The target is a PadR family transcriptional regulator from Phenylobacterium sp.

Target sequence: MPEAVQVQLKRGVLELCVLALLSRADAYAYDIAARLAVAIDMGEGTIYPLMRRMQSDGLVDTYLVESSSGPPRKYYRLTPAGRTSLAAQKAEWLSFSASVGEILGDDQ

Starting minibinder sequence: MPSKEDIEKFKKTANKSLRKAKRKLRRAGERGDEAGVRLYRATAAEIRKMAADFYREYGLDELLKEFLAQ

This is the structural model for those sequences.
Amino acid sequence: MPEAVQVQLKRGVLELCVLALLSRADAYAYDIAARLAVAIDMGEGTIYPLMRRMQSDGLVDTYLVESSSGPPRKYYRLTPAGRTSLAAQKAEWLSFSASVGEILGDDQ
Amino acid sequence: MPSKEDIEKFKKTANKSLRKAKRKLRRAGERGDEAGVRLYRATAAEIRKMAADFYREYGLDELLKEFLAQ
Repeated sequence: MPEAVQVQLKRGVLELCVLALLSRADAYAYDIAARLAVAIDMGEGTIYPLMRRMQSDGLVDTYLVESSSGPPRKYYRLTPAGRTSLAAQKAEWLSFSASVGEILGDDQ
Repeated sequence: MPSKEDIEKFKKTANKSLRKAKRKLRRAGERGDEAGVRLYRATAAEIRKMAADFYREYGLDELLKEFLAQ
């Protein structure tokens, strides 16, 4: 199914995208999910379980920020371990995407 | 000071990341992929620096020594 193939491709880089977003700034979980939904069309049902797994693996951690208008917000933060993983995963992606582009060729 | 668990998670991830970068570097060299060699050499160097900085920051000299022996 074309839809199943597209989902598999997106899932393959989802952790990398979360790591990259967090390398720029800590973020509220909803904002991470919203940005990924816009950028690569992945829903909350996929994003929150991924982030829990990333926390369990030590790639990210969390803290609470008080809010005057509601319950405290849970923010995600990249750990030193997460930064090493980002470096490795980014390189693999850059290499992979270049190879795929070469194979797809040549639409010039 | 990071917890014992946090140190172990860092060690596991940094070692895995460095091993993968080194394997990819070797493969790129074997196939004559000059761009890949440059990419993975830089990646391995970056991971080494990050791990060394982490171990030095927290005085983890034995782990630093083990890591740099790779």

The structures and binding effects described here, however reasonable they seem, were computed rather than measured.

The first variant carried T13L in helix 1 of the binder and L39N in helix 2. In the starting design, which served as the initial reference, Thr13 rested against target Ala81, and Leu39 lay across target Ala91, Leu94 and Ser95. Predicted binding was greatly reduced, and the reference was kept. The variant could not be placed reliably on the target, so its contacts were unknown. A polar asparagine may have suited the largely nonpolar patch poorly, or leucine may have been too long for position 13.

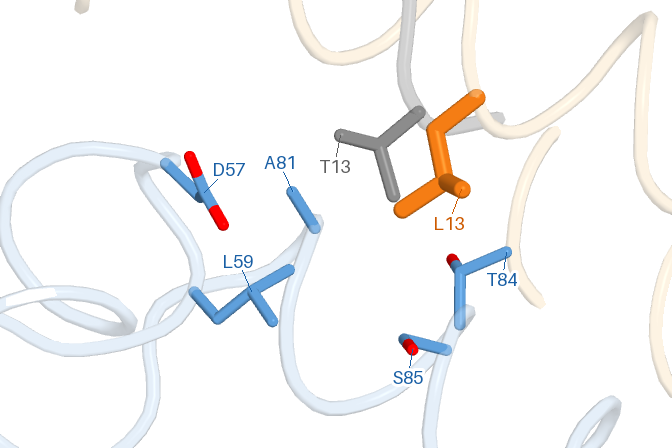
The T13L substitution, with the old side chain in gray, the new one in orange, and target Asp57, Leu59, Ala81, Thr84 and Ser85 in blue. Dashes in these pictures mark polar contacts in a single prediction; the text follows the consensus of the predictions, so the two can differ.

The second variant combined T13F, L39I and E46D. Besides the same contacts of Thr13 and Leu39, this involved Glu46 in helix 2, which only grazed target Ala87. The calculation strongly disfavored the combination, and it was set aside. No dependable binding arrangement emerged. Phenylalanine adds considerable bulk, isoleucine moves the branch point toward the backbone, and aspartate shortens the reach of the charge; any of these could have contributed.

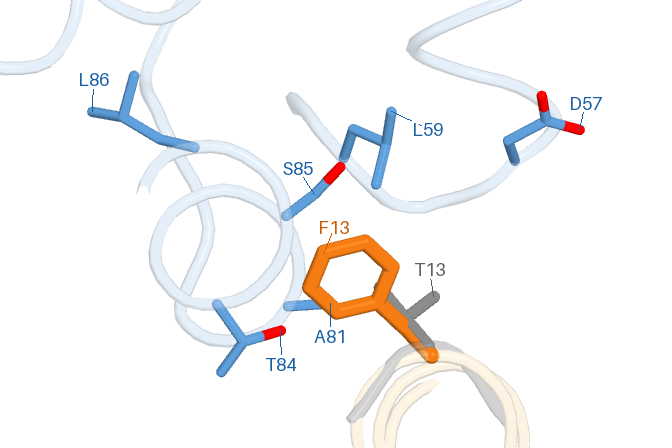
T13F near target Asp57, Leu59, Ala81, Thr84, Ser85 and Leu86, with the variant superimposed on the reference pose.

Next, R31L and Y40F were made in the starting design. Arg31 in helix 1 had marginal contact with target Ser95, while Tyr40 in helix 2 leaned on target Ala91 and Ser95. This variant was a much poorer predicted binder and was dropped. Its position on the target was uncertain. Phenylalanine keeps the ring of tyrosine but lacks its hydroxyl, which may matter beside a serine, although the loss of the arginine could not be excluded as the cause.

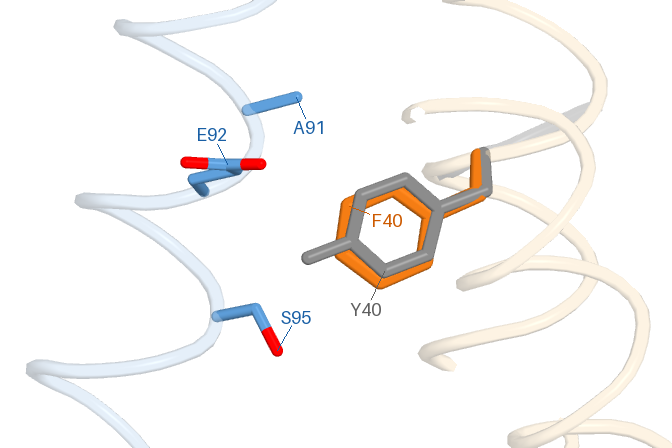
Y40F beside target Ala91, Glu92 and Ser95, with the variant overlaid on the reference pose.

The fourth variant introduced lysines through A14K and Y40K. Ala14 in helix 1 had just reached target Thr84, and Tyr40 had covered target Ala91 and Ser95. The pair was expected to reduce affinity sharply, leaving the reference in place. No trustworthy model of the complex was obtained. A flexible, charged lysine is plausibly a poor replacement for either a flat ring or a small methyl group near the interface.

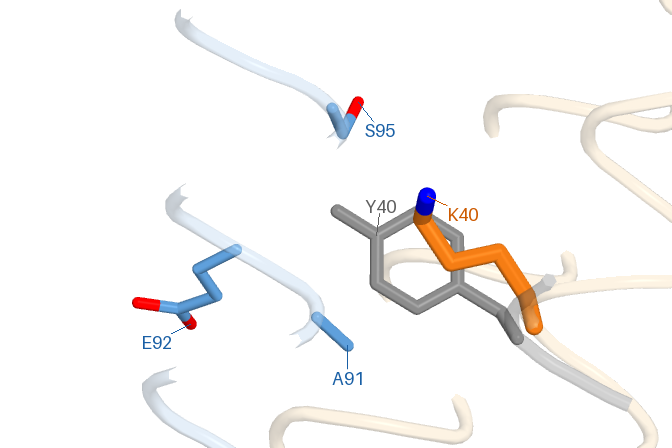
Y40K with target Ala91, Glu92 and Ser95, shown with the variant placed in the reference pose.

F10L and E46V followed. In helix 1, Phe10 had spread its ring over target Pro80, Ala81 and Thr84, whereas Glu46 had only brushed target Ala87. The result was expected to be a far weaker binder and was not retained. Its contacts could not be assigned with confidence. Aromatic rings often fit well against proline, so leucine may have offered a less suitable surface, and valine is also less at home in a helix than glutamate.

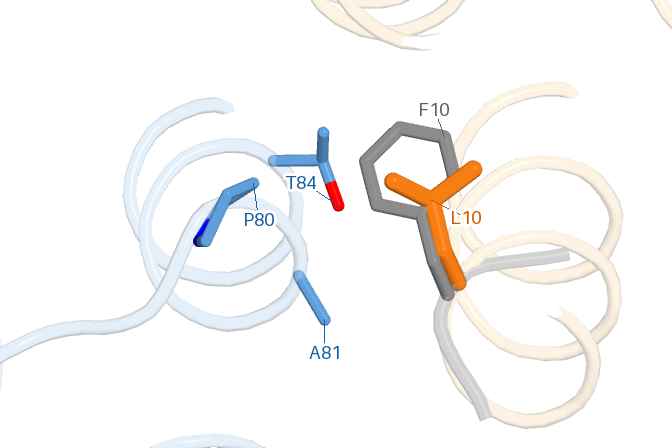
F10L at target Pro80, Ala81 and Thr84, with the variant superimposed on the reference pose.

The sixth variant brought together T13V, L39K and M50I. Thr13 had touched target Ala81, Leu39 had met target Ala91, Leu94 and Ser95, and Met50 in helix 2 had lain along target Arg83 and Thr84. Predicted binding was greatly improved, and this variant became the reference.

Val13 kept the contact with target Ala81 and added Leu59, while Ile50 reached target Pro80 as well as Arg83 and Thr84. Lys39 retained only target Ala91. Elsewhere, binder Lys24 formed a salt bridge with target Glu92, and binder Thr43 and Glu46 settled against target Ala87. Binder Lys20 and Tyr40 lost their packing against target Glu92 and Ser95, respectively. Valine has nearly the shape of threonine, with a methyl in place of the hydroxyl, and probably suited the nonpolar surroundings better. This comparison alone could not divide the credit among the substitutions.

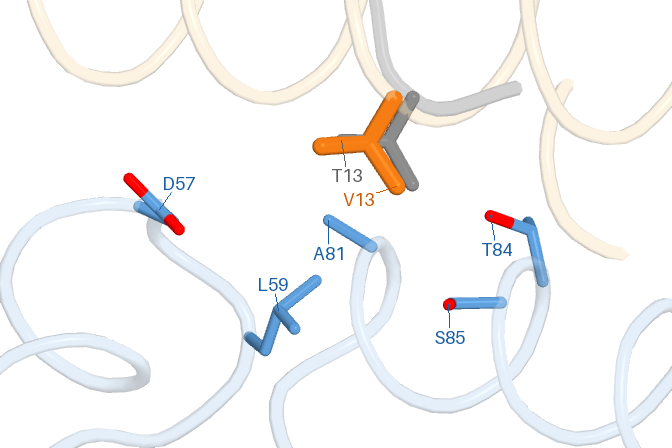
T13V among target Asp57, Leu59, Ala81, Thr84 and Ser85.

The new reference then received K39F, E46D and F54Y, all in helix 2. Lys39 had contacted target Ala91, Glu46 target Ala87, and Phe54 target Pro80. The set was strongly disfavored by the calculation and was discarded. Phe39 touched target Ala91 and Leu94, and Tyr54 stayed on target Pro80, but Asp46 made no persistent contact. Binder Val13 and Tyr40 picked up target Ser85 and Ser95, respectively. However, the salt bridge from binder Lys24 disappeared, binder Thr43 left target Ala87, and binder Ile47 left target Thr84. The bulky ring at 39 or the shorter acid at 46 may have unseated the middle of helix 2.

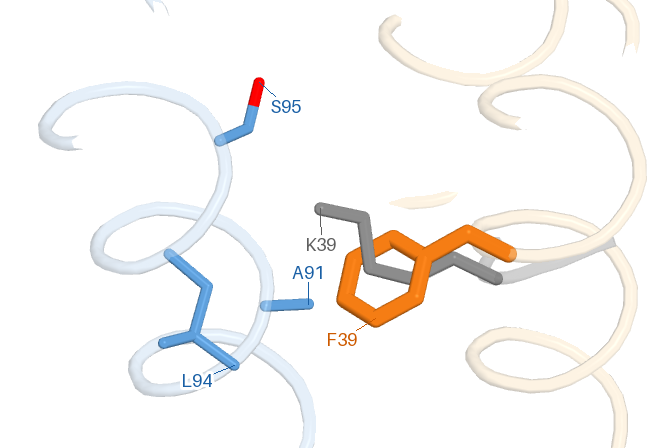
K39F next to target Ala91, Leu94 and Ser95.

The eighth variant contained F10V, Y40Q and I50F. In the reference, Phe10 sat against target Pro80 and Ala81, Tyr40 touched target Ala91 and hydrogen-bonded to its backbone, and Ile50 met target Pro80, Arg83 and Thr84. These substitutions were expected to reduce affinity greatly, and none was kept. The binding geometry was left unresolved. Removing rings from both helices may have cost too much packing surface, and the new ring at 50 may have added crowding.

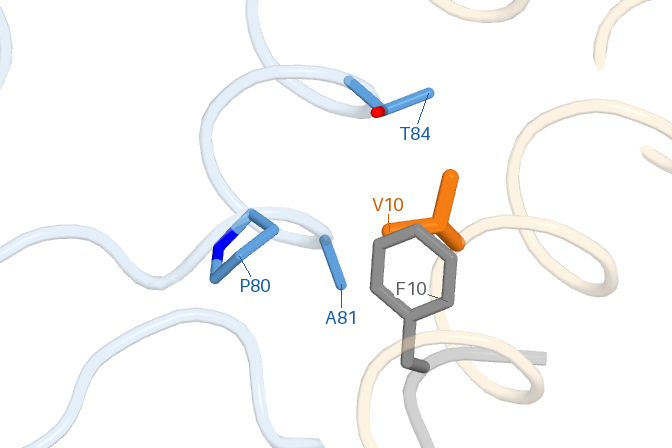
F10V beside target Pro80, Ala81 and Thr84.

F10A and Y40L were then paired, again replacing the ring on target Pro80 and Ala81 and the ring on target Ala91, but leaving binder Ile50 alone. The variant was a far poorer predicted binder, so the reference stood. No reliable placement was found. Since both replacements were nonpolar, hydrophobic character alone appeared insufficient at one or both positions.

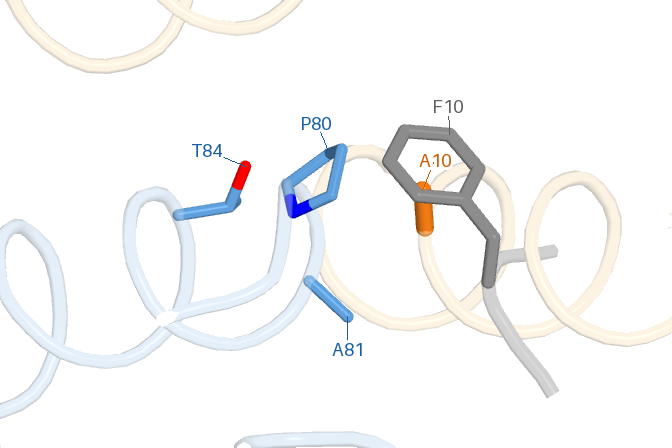
F10A with target Pro80, Ala81 and Thr84.

The tenth variant made the single substitution V13T, restoring the starting residue where valine had contacted target Leu59 and Ala81. Predicted binding was sharply reduced, and valine was retained. Thr13 still touched target Ala81 but lost Leu59. Because the two side chains are so similar in size, the likely cause was polarity: a hydroxyl gives up favorable interactions with water on entering a nonpolar site, whereas a methyl benefits from burial. This isolated comparison suggested that T13V had contributed substantially to the sixth variant.

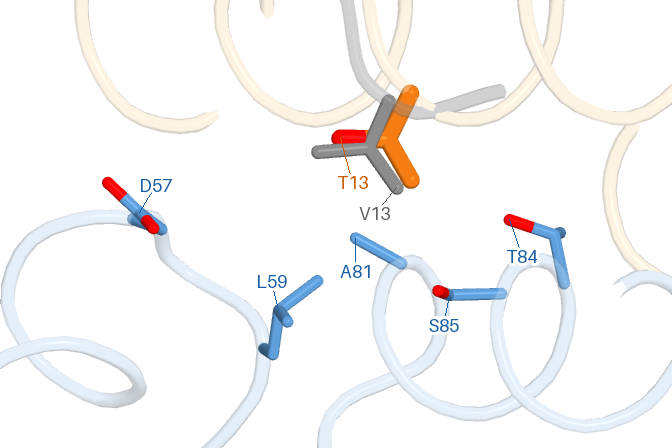
V13T among target Asp57, Leu59, Ala81, Thr84 and Ser85.

V13I and S17P were tried together in helix 1. Val13 had lain against target Leu59 and Ala81, and Ser17 had touched target Thr84 and hydrogen-bonded to its backbone. The calculation heavily disfavored this variant, which was also dropped. The complex could not be modelled with confidence. Proline lacks both the serine hydroxyl and the backbone NH that a helix needs, making it a plausible cause, so the tolerance for isoleucine at 13 remained unknown.

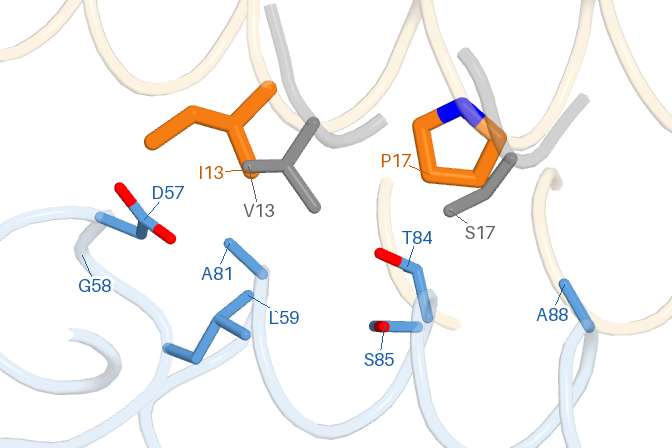
V13I and S17P with target Asp57, Gly58, Leu59, Ala81, Thr84, Ser85 and Ala88.

The twelfth variant joined F10L with S17E, altering the ring on target Pro80 and Ala81 and the serine bonded to target Thr84. It was expected to be a much weaker binder and did not replace the reference. Leu10 touched the same target residues as phenylalanine had, while Glu17 met target Thr84 and Ala88 without the hydrogen bond. Binder Val13 exchanged target Leu59 for Thr84, and binder Tyr40 lost both its packing and its hydrogen bond at target Ala91. Losses so far apart suggested that the longer side chain at 17, or the smaller one at 10, had shifted the binder.

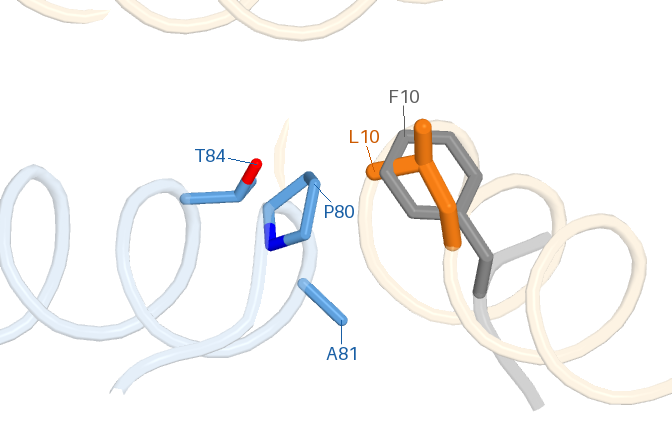
F10L near target Pro80, Ala81 and Thr84.

K39L and F54Y came next. Lys39 had reached only target Ala91, and Phe54 had rested on target Pro80. The pair was expected to enhance affinity, and both were carried into a new reference. Leu39, the starting residue, again spanned target Ala91, Leu94 and Ser95, and Tyr54 kept the proline contact. Binder Lys20 regained its packing against target Glu92. Binder Tyr40 recovered target Ser95 but gave up its hydrogen bond to the backbone of target Ala91. Leucine probably fitted this mostly nonpolar patch better than lysine, though the tyrosine may also have helped. F54Y had appeared in the seventh variant too, which pointed to K39F or E46D as the difficulty there.

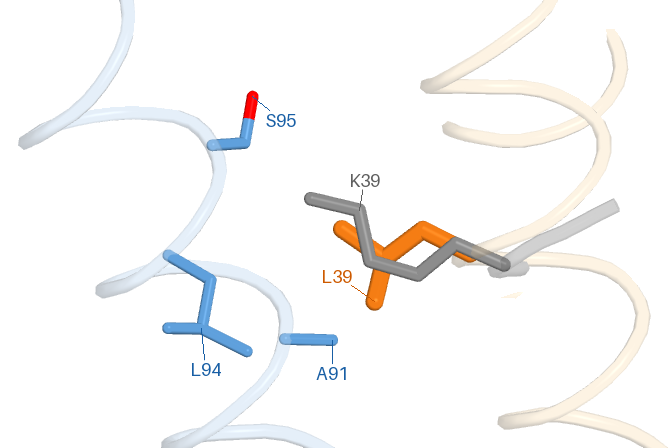
K39L beside target Ala91, Leu94 and Ser95.

The fourteenth variant carried only K24L, in helix 1. Despite its earlier salt bridge, Lys24 had no lasting target contact in the current reference. The substitution was favored by the calculation, and the variant became the reference. Leu24 lay against target Ala91 and Glu92. Binder Ser17 gained hydrogen bonds to the side chain of target Thr84 and to the backbone of target Thr84 and Ser85, while binder Leu39 and Glu46 drew away from target Ala91 and Ala87, respectively. Leucine probably supplied steady packing against the alanine and the aliphatic part of the glutamate, showing that a charged target residue need not be met by an opposite charge.

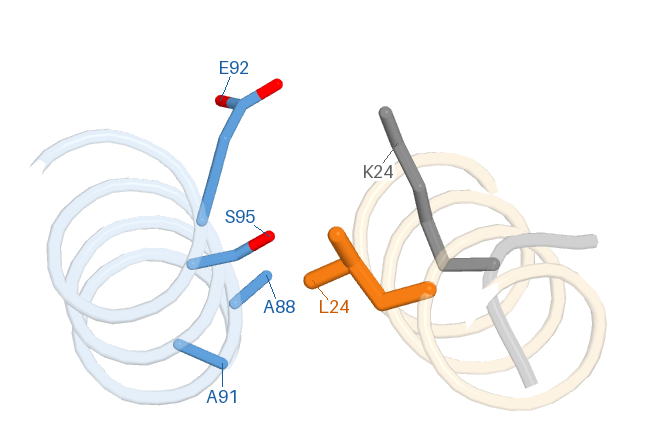
K24L with target Ala88, Ala91, Glu92 and Ser95.

A14L and E46I were then introduced where Ala14 had skimmed target Thr84 and Glu46 had skimmed target Ala87. Predicted binding was greatly reduced, and neither was adopted. The binder took up a different pose, with Leu14 on target Ala91 and Ile46 on target Leu94. The added hydrophobic groups may have obstructed the original fit or encouraged another, so a light contact did not necessarily mark a space worth filling.

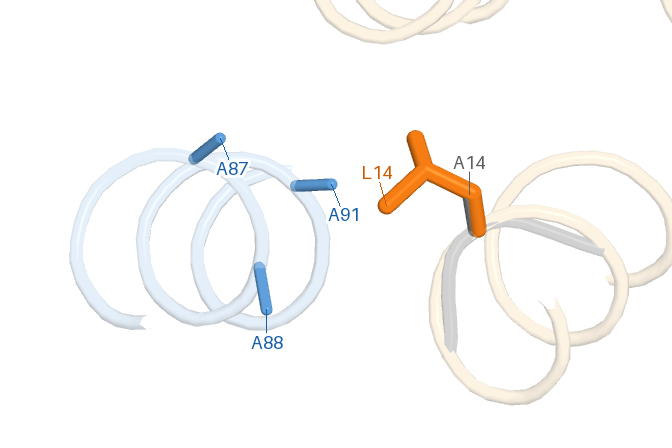
A14L near target Ala87, Ala88 and Ala91, with the reference binder overlaid on the new pose.

Another variant combined K20Q and R23Q in helix 1. Lys20 had touched target Ala88 and Glu92 and formed a salt bridge with the latter, whereas Arg23 had no consistent partner on the target. Predicted binding was essentially unchanged, and the reference was kept. Gln20 retained only target Ala88, Gln23 remained unengaged, and binder Tyr40 lost its packing against target Ser95. The salt bridge apparently contributed little, perhaps because water competes effectively for exposed charges.

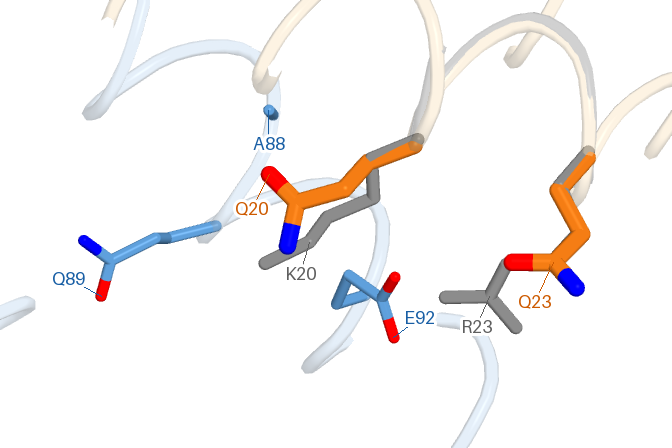
K20Q and R23Q with target Ala88, Gln89 and Glu92.

The best design overall was the fourteenth variant, which differed from the start by T13V, K24L, M50I and F54Y. It was a far better predicted binder than the starting design, and its interface was modelled with confidence.

Final sequence: MPSKEDIEKFKKVANKSLRKAKRLLRRAGERGDEAGVRLYRATAAEIRKIAADYYREYGLDELLKEFLAQ

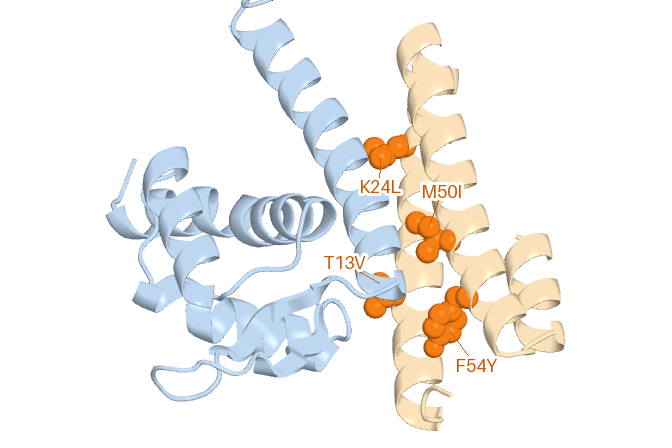
The whole final complex, with the target in pale blue, the binder in pale orange, and the side chains that differ from the start as orange spheres.

Taken together, the predictions favored two binder helices fitting closely along the target's helical surface from Pro80 to Ser95. The clearest preferences, each isolated by a single substitution, were for nonpolar side chains: valine at 13 against target Leu59 and Ala81, and leucine at 24 against target Ala91 and Glu92. Evidence from combined substitutions supported an aromatic Phe10 over target Pro80, Ala81 and Thr84, a small hydrogen-bonding Ser17 at target Thr84 and Ser85, Leu39 on target Leu94, and Tyr40 on target Ala91 with a hydrogen bond to target Ser95. Binder Ile50 and Tyr54 gathered around target Pro80, although their individual value was not established. Binder Thr43 and Ile47 covered the alanine-rich middle of the site, and binder Lys9 hydrogen-bonded to the backbone of target Ser56, but these positions were never varied.

The predictions disfavored threonine at binder position 13. They also disfavored combinations that enlarged residue 13 or 14, replaced Phe10, Tyr40 or Glu46, or put proline or glutamate at 17, while the salt bridge from Lys20 appeared dispensable. In general, they favored nonpolar side chains sized to the target surface over added bulk or charge pairing.